Designing a minibinder against flagellar protein FlbD

The starting design is an 85-residue minibinder that lays one strand alongside a strand of its target, the bacterial flagellar protein FlbD. All structures and outcomes here are computed by a structural model, and none has been checked by measurement.

Target sequence: MVLVHRLDGKGFYLNAEMVETVESTPDTVIVLSNGHRYIVAEPAEEVVARILSYRRLIAGAFNREPEAQEGR

Starting design: SEEYRKEMRAVRMLRRWLRNEFGLRALFVREPKPGGRVELIVYLEPEDGPPSYEPVRIRELEGDFEEMKREVREKAEEIVKKYRQ

Folding the sequences together gives this model.
Amino acid sequence: MVLVHRLDGKGFYLNAEMVETVESTPDTVIVLSNGHRYIVAEPAEEVVARILSYRRLIAGAFNREPEAQEGR
Amino acid sequence: SEEYRKEMRAVRMLRRWLRNEFGLRALFVREPKPGGRVELIVYLEPEDGPPSYEPVRIRELEGDFEEMKREVREKAEEIVKKYRQ
């Protein structure tokens, strides 16, 4: 899971293994492999860095987690 | 837009091709550049190893699936060779 924030500042966790595309448009949009899309406050480069760090840490090891959950 | 839909269709086809032909996952970054050009950045991921440090950059995303395959093939083969041995 990686922590990201909605545009209103509310944090939530996304399953980094489900992320397919990060788009750097007017906003950062995270697109999951199931087609779901999330707009987040973080710059795209920060989101990518968090996702890659997570996936490097857990390479090949995990049972699947839920798509998202509330964060702090 | 129609070009965005064409681009994203090509990206999804590339993702499927990488998985089916090489057993690789990928993280895509769609990055707009000055002059209206869009780059696609591709981080390739073997099943049993970390994502590559160096992505493949497709410097002009036009939705041409065959050209996108050509641009990532060499790196995909390199990663598979590394992690299949």

In the binder's first strand, Phe28 and Arg30 form backbone hydrogen bonds with target Glu20, Val22 and Ser24. Binder Leu27, Val29 and Tyr43 cover a hydrophobic patch made of target Val19, Val48, Ile51 and Leu52. The binder's first helix brings Arg12 and Arg15 to target Glu20, and Tyr4 to target Glu23. Binder Glu45 pairs with target Arg55, and the loop from Pro50 to Tyr53 rests against target Arg56.

Each variant is made from, and compared with, the best design so far, called the parent sequence. Edits are kept only when the variant improves on it. In the discussion, residues belong to the binder unless marked as the target's.

1. What does Arg15Ala + Leu27Phe + Glu47Thr do to the starting design? Prediction: The modelled interaction is about as strong as before. Ala15 gives up the salt bridge to target Glu20, and Thr47 loses a marginal contact. Phe27 keeps leucine's partners and also reaches target Val22 and Val48, while Tyr43 loses touch with the latter. Gains and losses may cancel, or each may be small.

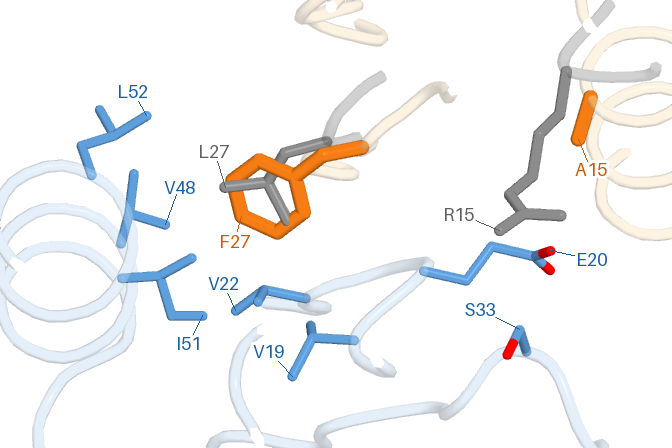
Leu27Phe and Arg15Ala near target Val19, Glu20, Val48 and Leu52, with old side chains in gray, new ones in orange and target residues in blue. In every panel, a dashed line is a polar contact in that particular model; the discussion ignores those that don't recur across predictions.

2. How does Arg30Tyr fare? Prediction: Predicted affinity falls sharply. Tyr30 keeps the backbone hydrogen bonds and the packing on target Glu23. It also touches target Thr21, which Phe28 no longer does. These modest shifts hardly explain so large a loss, but a flexible, positive side chain plausibly suits the acidic target Glu23 better than a neutral ring.

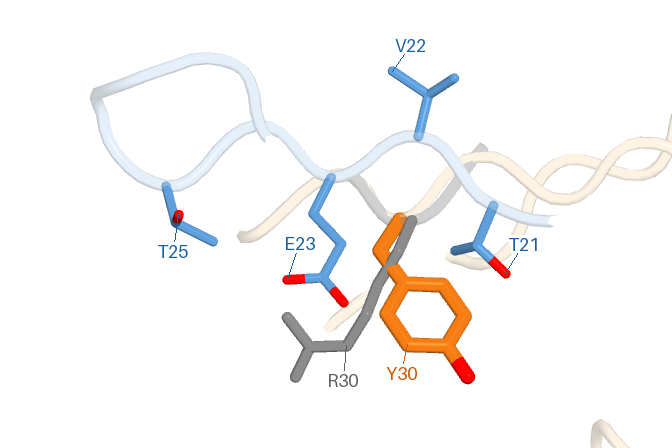
Arg30Tyr beside target Thr21, Val22, Glu23 and Thr25.

3. What follows from Tyr4Leu + Phe28Tyr + Pro50Leu? Prediction: The modelled interface deteriorates. Leu4 lacks tyrosine's hydroxyl and loses the hydrogen bonds to target Glu23 and Arg37. Tyr28 preserves the strand pairing but stops packing against target Glu20, and Leu50 leaves target Arg56. New contacts from Arg15, Arg25 and Arg30 apparently do not compensate, and no single edit can be blamed.

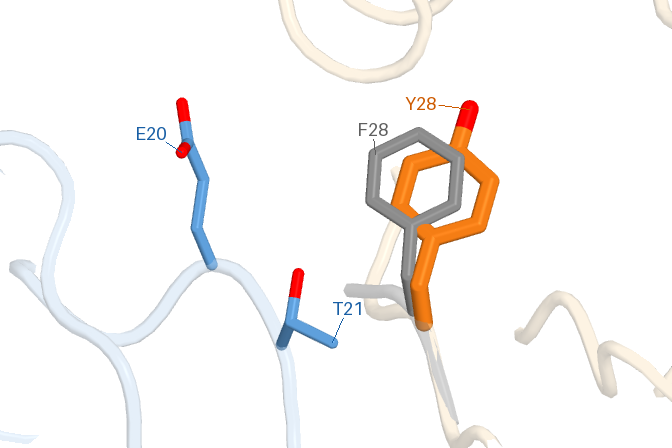
Phe28Tyr next to target Glu20 and Thr21.

4. What happens with Met8Arg + Leu27Arg + Tyr53Thr? Prediction: The modelled interaction gets much weaker. The binder can no longer be placed reliably, so its new contacts are unknown. In the parent sequence, Met8 lies against target Thr21, Leu27 on the hydrophobic patch and Tyr53 against target Arg56. Burying a charge in that patch is a likely cause, though the other edits may contribute.

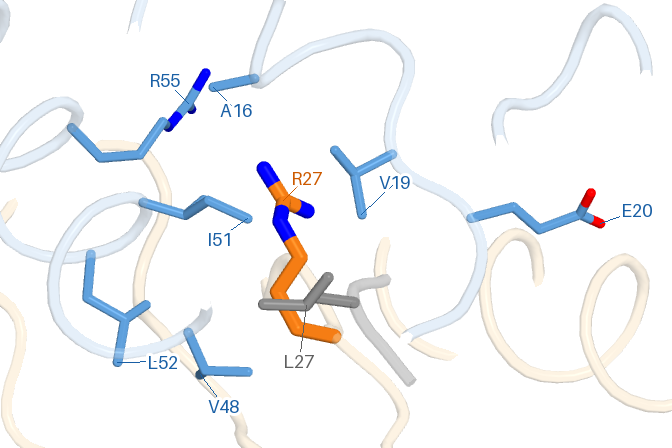
Leu27Arg with target Val19, Val48, Ile51 and Leu52.

5. Does Tyr53Phe change anything? Prediction: Predicted affinity falls. The loop's ring still lies against target Arg56 and now also meets target Leu52, so the contacts do not explain the result. Since only the hydroxyl is removed, this site beside a charged residue may prefer a partly polar ring.

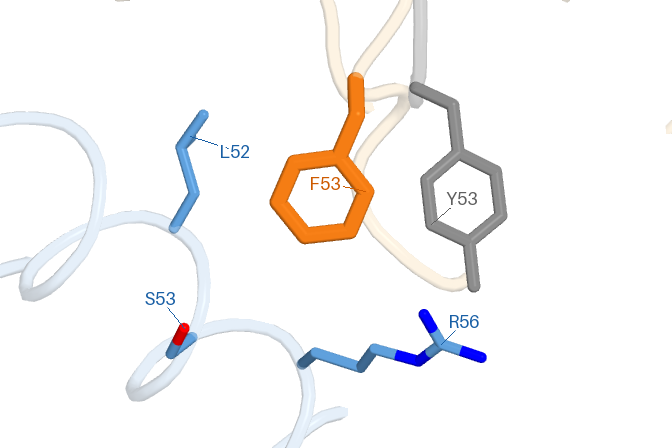
Tyr53Phe near target Leu52, Ser53 and Arg56.

6. What is the effect of Pro32Ala? Prediction: The modelled interface holds roughly level. Pro32, in the first strand, only grazes target Ser24. Alanine, which has the backbone NH that proline lacks, forms a backbone hydrogen bond with that serine and touches target Thr25, while Val29 reaches target Val22. Added contacts do not always bring a predicted benefit.

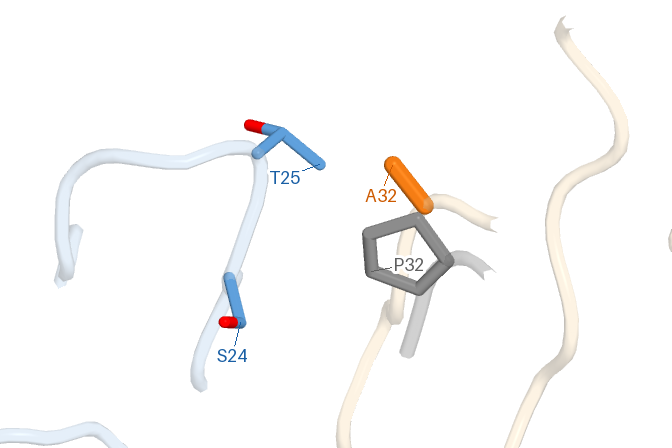
Pro32Ala alongside target Ser24 and Thr25.

7. How does Arg12Asp + Arg25Pro + Pro50Thr compare with the parent sequence? Prediction: The modelled interaction gets weaker. Asp12 replaces a salt bridge to target Glu20 with a like charge, a plausible source of the loss. However, Pro25 also gives up the salt bridge to target Glu17, Thr50 only brushes target Arg56, and Pro51 leaves target Leu52, so the cause is not isolated.

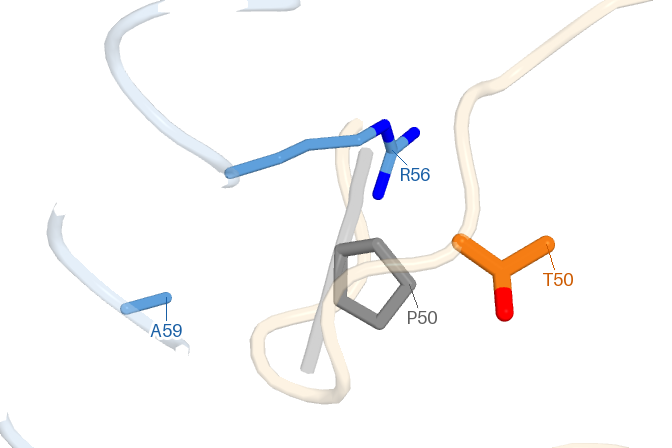
Pro50Thr near target Arg56 and Ala59.

8. What comes of Leu27His + Phe28Lys + Glu45Asp? Prediction: There is a steep fall in predicted affinity. No dependable binding arrangement emerges, leaving only the old contacts to reason from. Histidine brings polarity to the hydrophobic patch, lysine removes the ring lying over target Glu20 and Thr21, and aspartate shortens the reach toward target Arg55. Lost nonpolar packing at the center of the interface is a reasonable suspect.

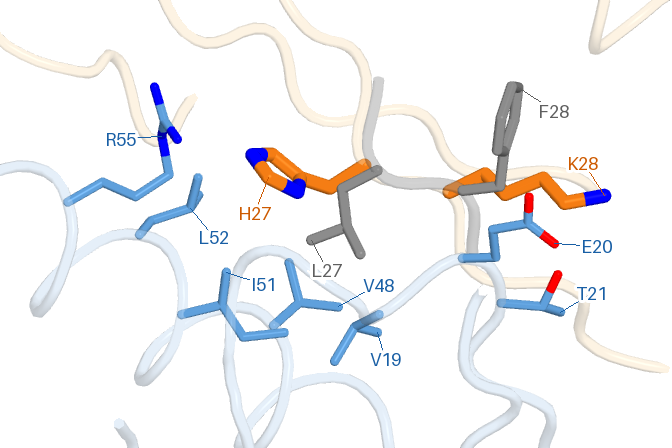
Leu27His and Phe28Lys with target Val19, Glu20, Thr21, Ile51 and Leu52.

9. What does Glu45Val do? Prediction: Predicted affinity stays about the same. Valine, on the second strand, still rests against target Arg55 but cannot form glutamate's salt bridge. That charge pair seems to contribute little overall, or valine's preference for strands may offset its loss. The starting design remains the parent sequence.

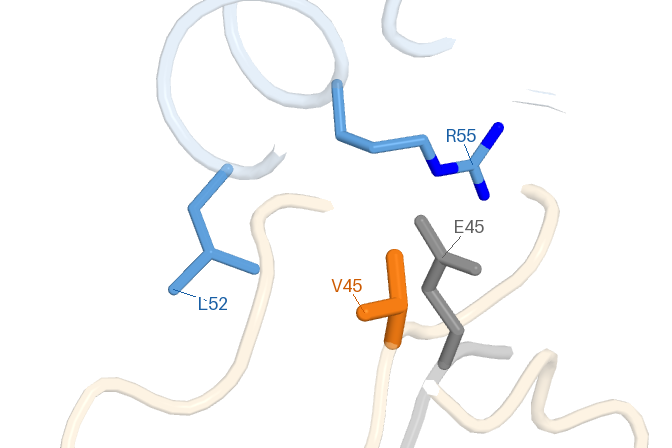
Glu45Val beside target Leu52 and Arg55.

10. Where does Arg25Asp + Pro46Leu + Pro50Ser lead? Prediction: The modelled interface improves, and this variant becomes the parent sequence. Arg25 pairs with target Glu17 but also sits near the positive target Arg55, whereas Asp25 has no lasting contact. Position 46 stays off the target, Ser50 only skims target Arg56, and Glu45 gains packing on target Leu52. Relief of repulsion may help, although Arg15 now approaches target Arg55 and the three edits cannot be separated.

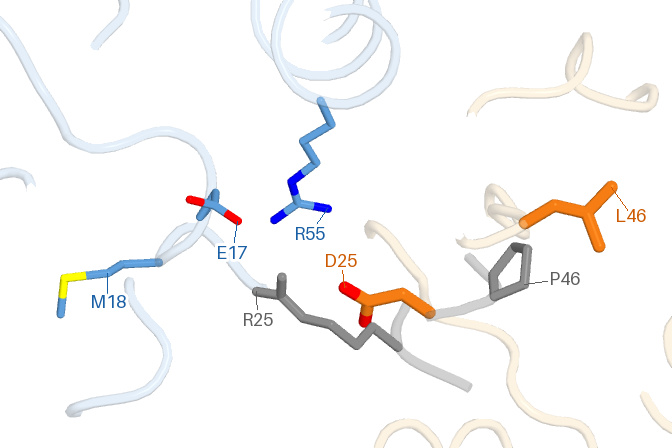
Arg25Asp and Pro46Leu with target Glu17, Met18 and Arg55.

11. What results from Val11Ile + Ala26Thr + Glu31Ile? Prediction: Predicted affinity rises, and all three edits are carried forward. Glancing contacts become firm: Ile11 lies against target Glu20, Thr26 hydrogen-bonds through its backbone to target Arg55, and Ile31 rests on target Ser24. Met8 also reaches target Val31, Arg30 gains a salt bridge to target Glu23, and Arg15 moves away from target Arg55. Beta-branched residues at 26 and 31 may steady the strand, but the credit belongs to the set.

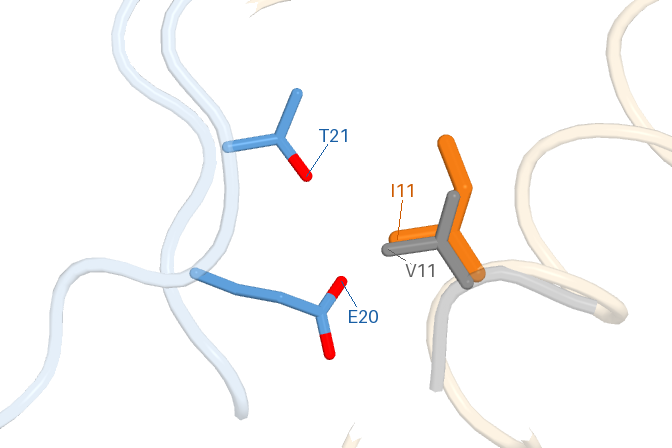
Val11Ile next to target Glu20 and Thr21.

12. How does the design respond to Leu44Met? Prediction: The modelled interaction weakens. Neither side chain at this second-strand position has a steady contact with the target, yet the salt bridges from Arg30 to target Glu23 and from Glu45 to target Arg55 disappear. The effect is probably indirect, perhaps through altered packing within the binder.

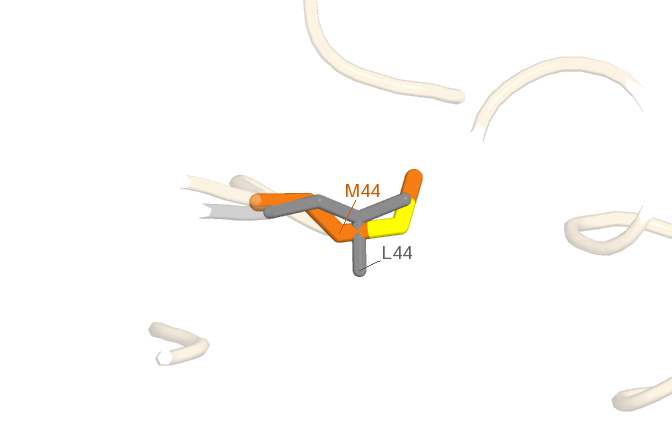
Leu44Met, with no target residue close enough to be drawn.

13. What happens with Arg30Trp + Pro32Tyr + Glu47Thr? Prediction: The modelled interface deteriorates badly. Trp30 retains the strand pairing but loses the salt bridge to target Glu23. Tyr32 adds a backbone hydrogen bond to target Ser24, and Thr47 sheds faint contacts. Meanwhile Met8 loses its packing on target Thr21 and Val31, as does Ile11 on target Glu20. Given Arg30Tyr, the ring at position 30 is the likeliest cause.

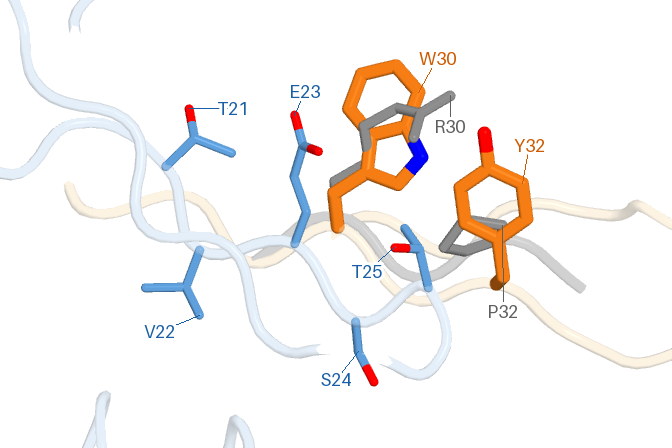
Arg30Trp and Pro32Tyr along target Thr21 to Thr25.

14. How does Arg30Gly + Glu47Leu + Asp48Tyr fare? Prediction: Predicted affinity falls a long way. The binder's placement becomes too uncertain to read contacts from. Glycine removes the side chain that pairs with target Glu23 and may loosen the strand, whereas Glu47 and Asp48 in the parent sequence only brush the target around its Ala59. This again suggests that Arg30 matters, without ruling out the loop edits.

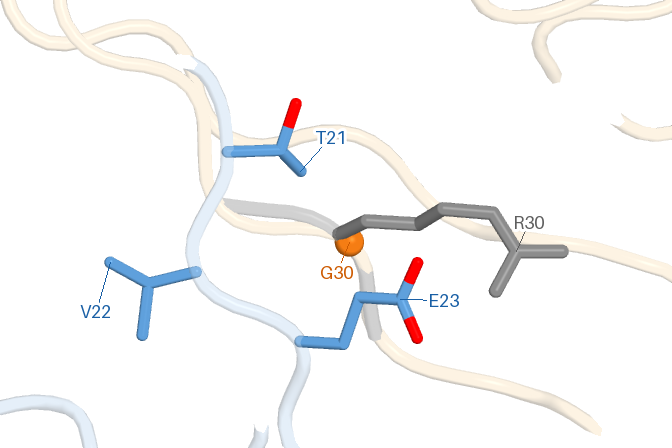
Arg30Gly with target Thr21, Val22 and Glu23.

15. What is the effect of Glu45Ala? Prediction: The modelled interaction gets stronger, making this variant the parent sequence. Alanine gives up glutamate's contacts with target Leu52 and Arg55, and Ser52 loses its hydrogen bond to target Arg56. In exchange, Asp25 pairs with target Arg55, and Tyr53 settles against target Leu52 and Arg55. The small side chain seems to make room for other partners. The neutral result for Glu45Val may reflect valine's greater bulk or the absence of Asp25 in that variant.

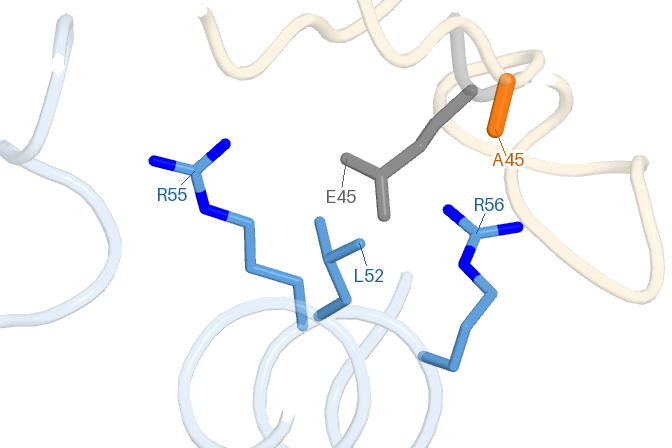
Glu45Ala near target Leu52, Arg55 and Arg56.

16. What follows from Ile31Thr + Ala45Glu + Asp48Gln? Prediction: Predicted affinity falls. Thr31 still touches target Ser24, and position 48 stays clear of the target. The restored Glu45 does not recover its old contacts, while Tyr53 leaves target Arg55 and Phe28 stops packing on target Glu20. This fits a preference for alanine at 45, though the other edits may share responsibility.

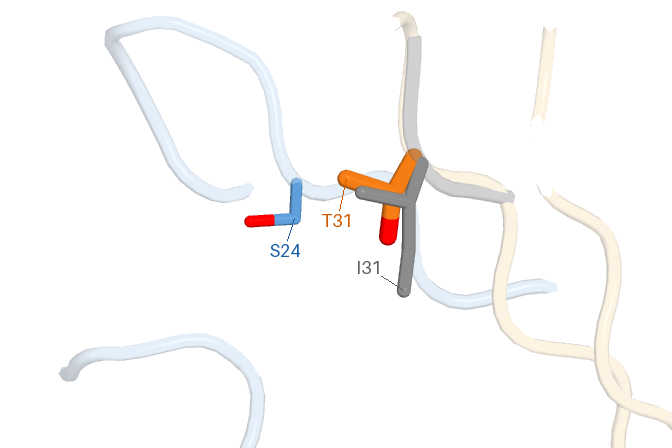
Ile31Thr beside target Ser24.

17. What does Tyr4Phe + Arg15Pro + Asp25Pro do? Prediction: The modelled interface deteriorates severely. Phe4 loses contact with target Glu23, and Pro25 loses the salt bridge to target Arg55. Pro15 still touches target Glu20, but proline tends to distort helices. That could explain why Met8 leaves target Thr21 and Val31 and why Arg12 loses its salt bridge to target Glu20. Any of the three edits may contribute.

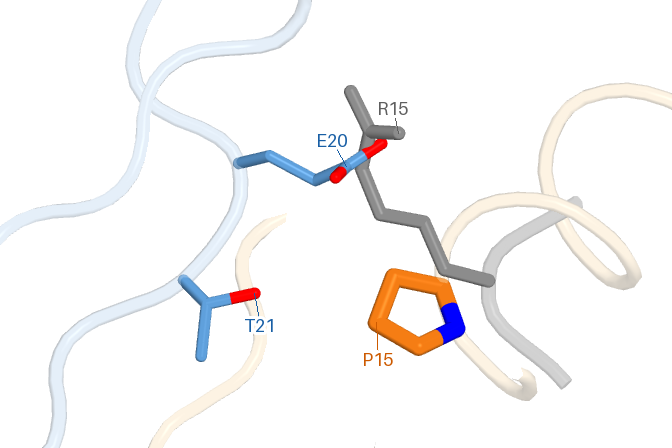
Arg15Pro near target Glu20 and Thr21, with the old binder laid onto the new pose.

The best design is variant 15, which carries Val11Ile + Arg25Asp + Ala26Thr + Glu31Ile + Glu45Ala + Pro46Leu + Pro50Ser. Its interface is modelled with confidence, and its predicted affinity is far above that of the starting design.

Final design: SEEYRKEMRAIRMLRRWLRNEFGLDTLFVRIPKPGGRVELIVYLALEDGSPSYEPVRIRELEGDFEEMKREVREKAEEIVKKYRQ

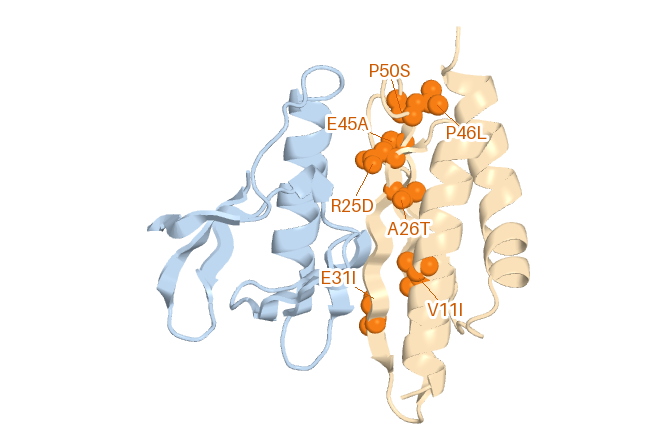
The whole final complex, with the target in pale blue, the binder in pale orange and side chains that differ from the start as orange spheres.

Against FlbD, the predictions favor a binder strand whose positions 28 and 30 pair with the backbone of target Glu20, Val22 and Ser24. Arginine is preferred at 30, beside target Glu23. Position 27 calls for a hydrophobic side chain, leucine or possibly phenylalanine, to cover the target's nonpolar patch with Val29 and Tyr43.

Around that core, the favored design has Tyr4 at target Glu23, Met8 at target Thr21, and Ile11, Arg12 and Phe28 at target Glu20, with beta-branched residues at 26 and 31, although this evidence comes from combined edits. Near target Arg55 and Arg56, the predictions favor aspartate at 25 together with alanine at 45 and tyrosine at 53. They argue against aromatic residues or glycine at 30 and methionine at 44 and, less directly, against polar or charged residues at 27, an acid at 12 and proline within the first helix.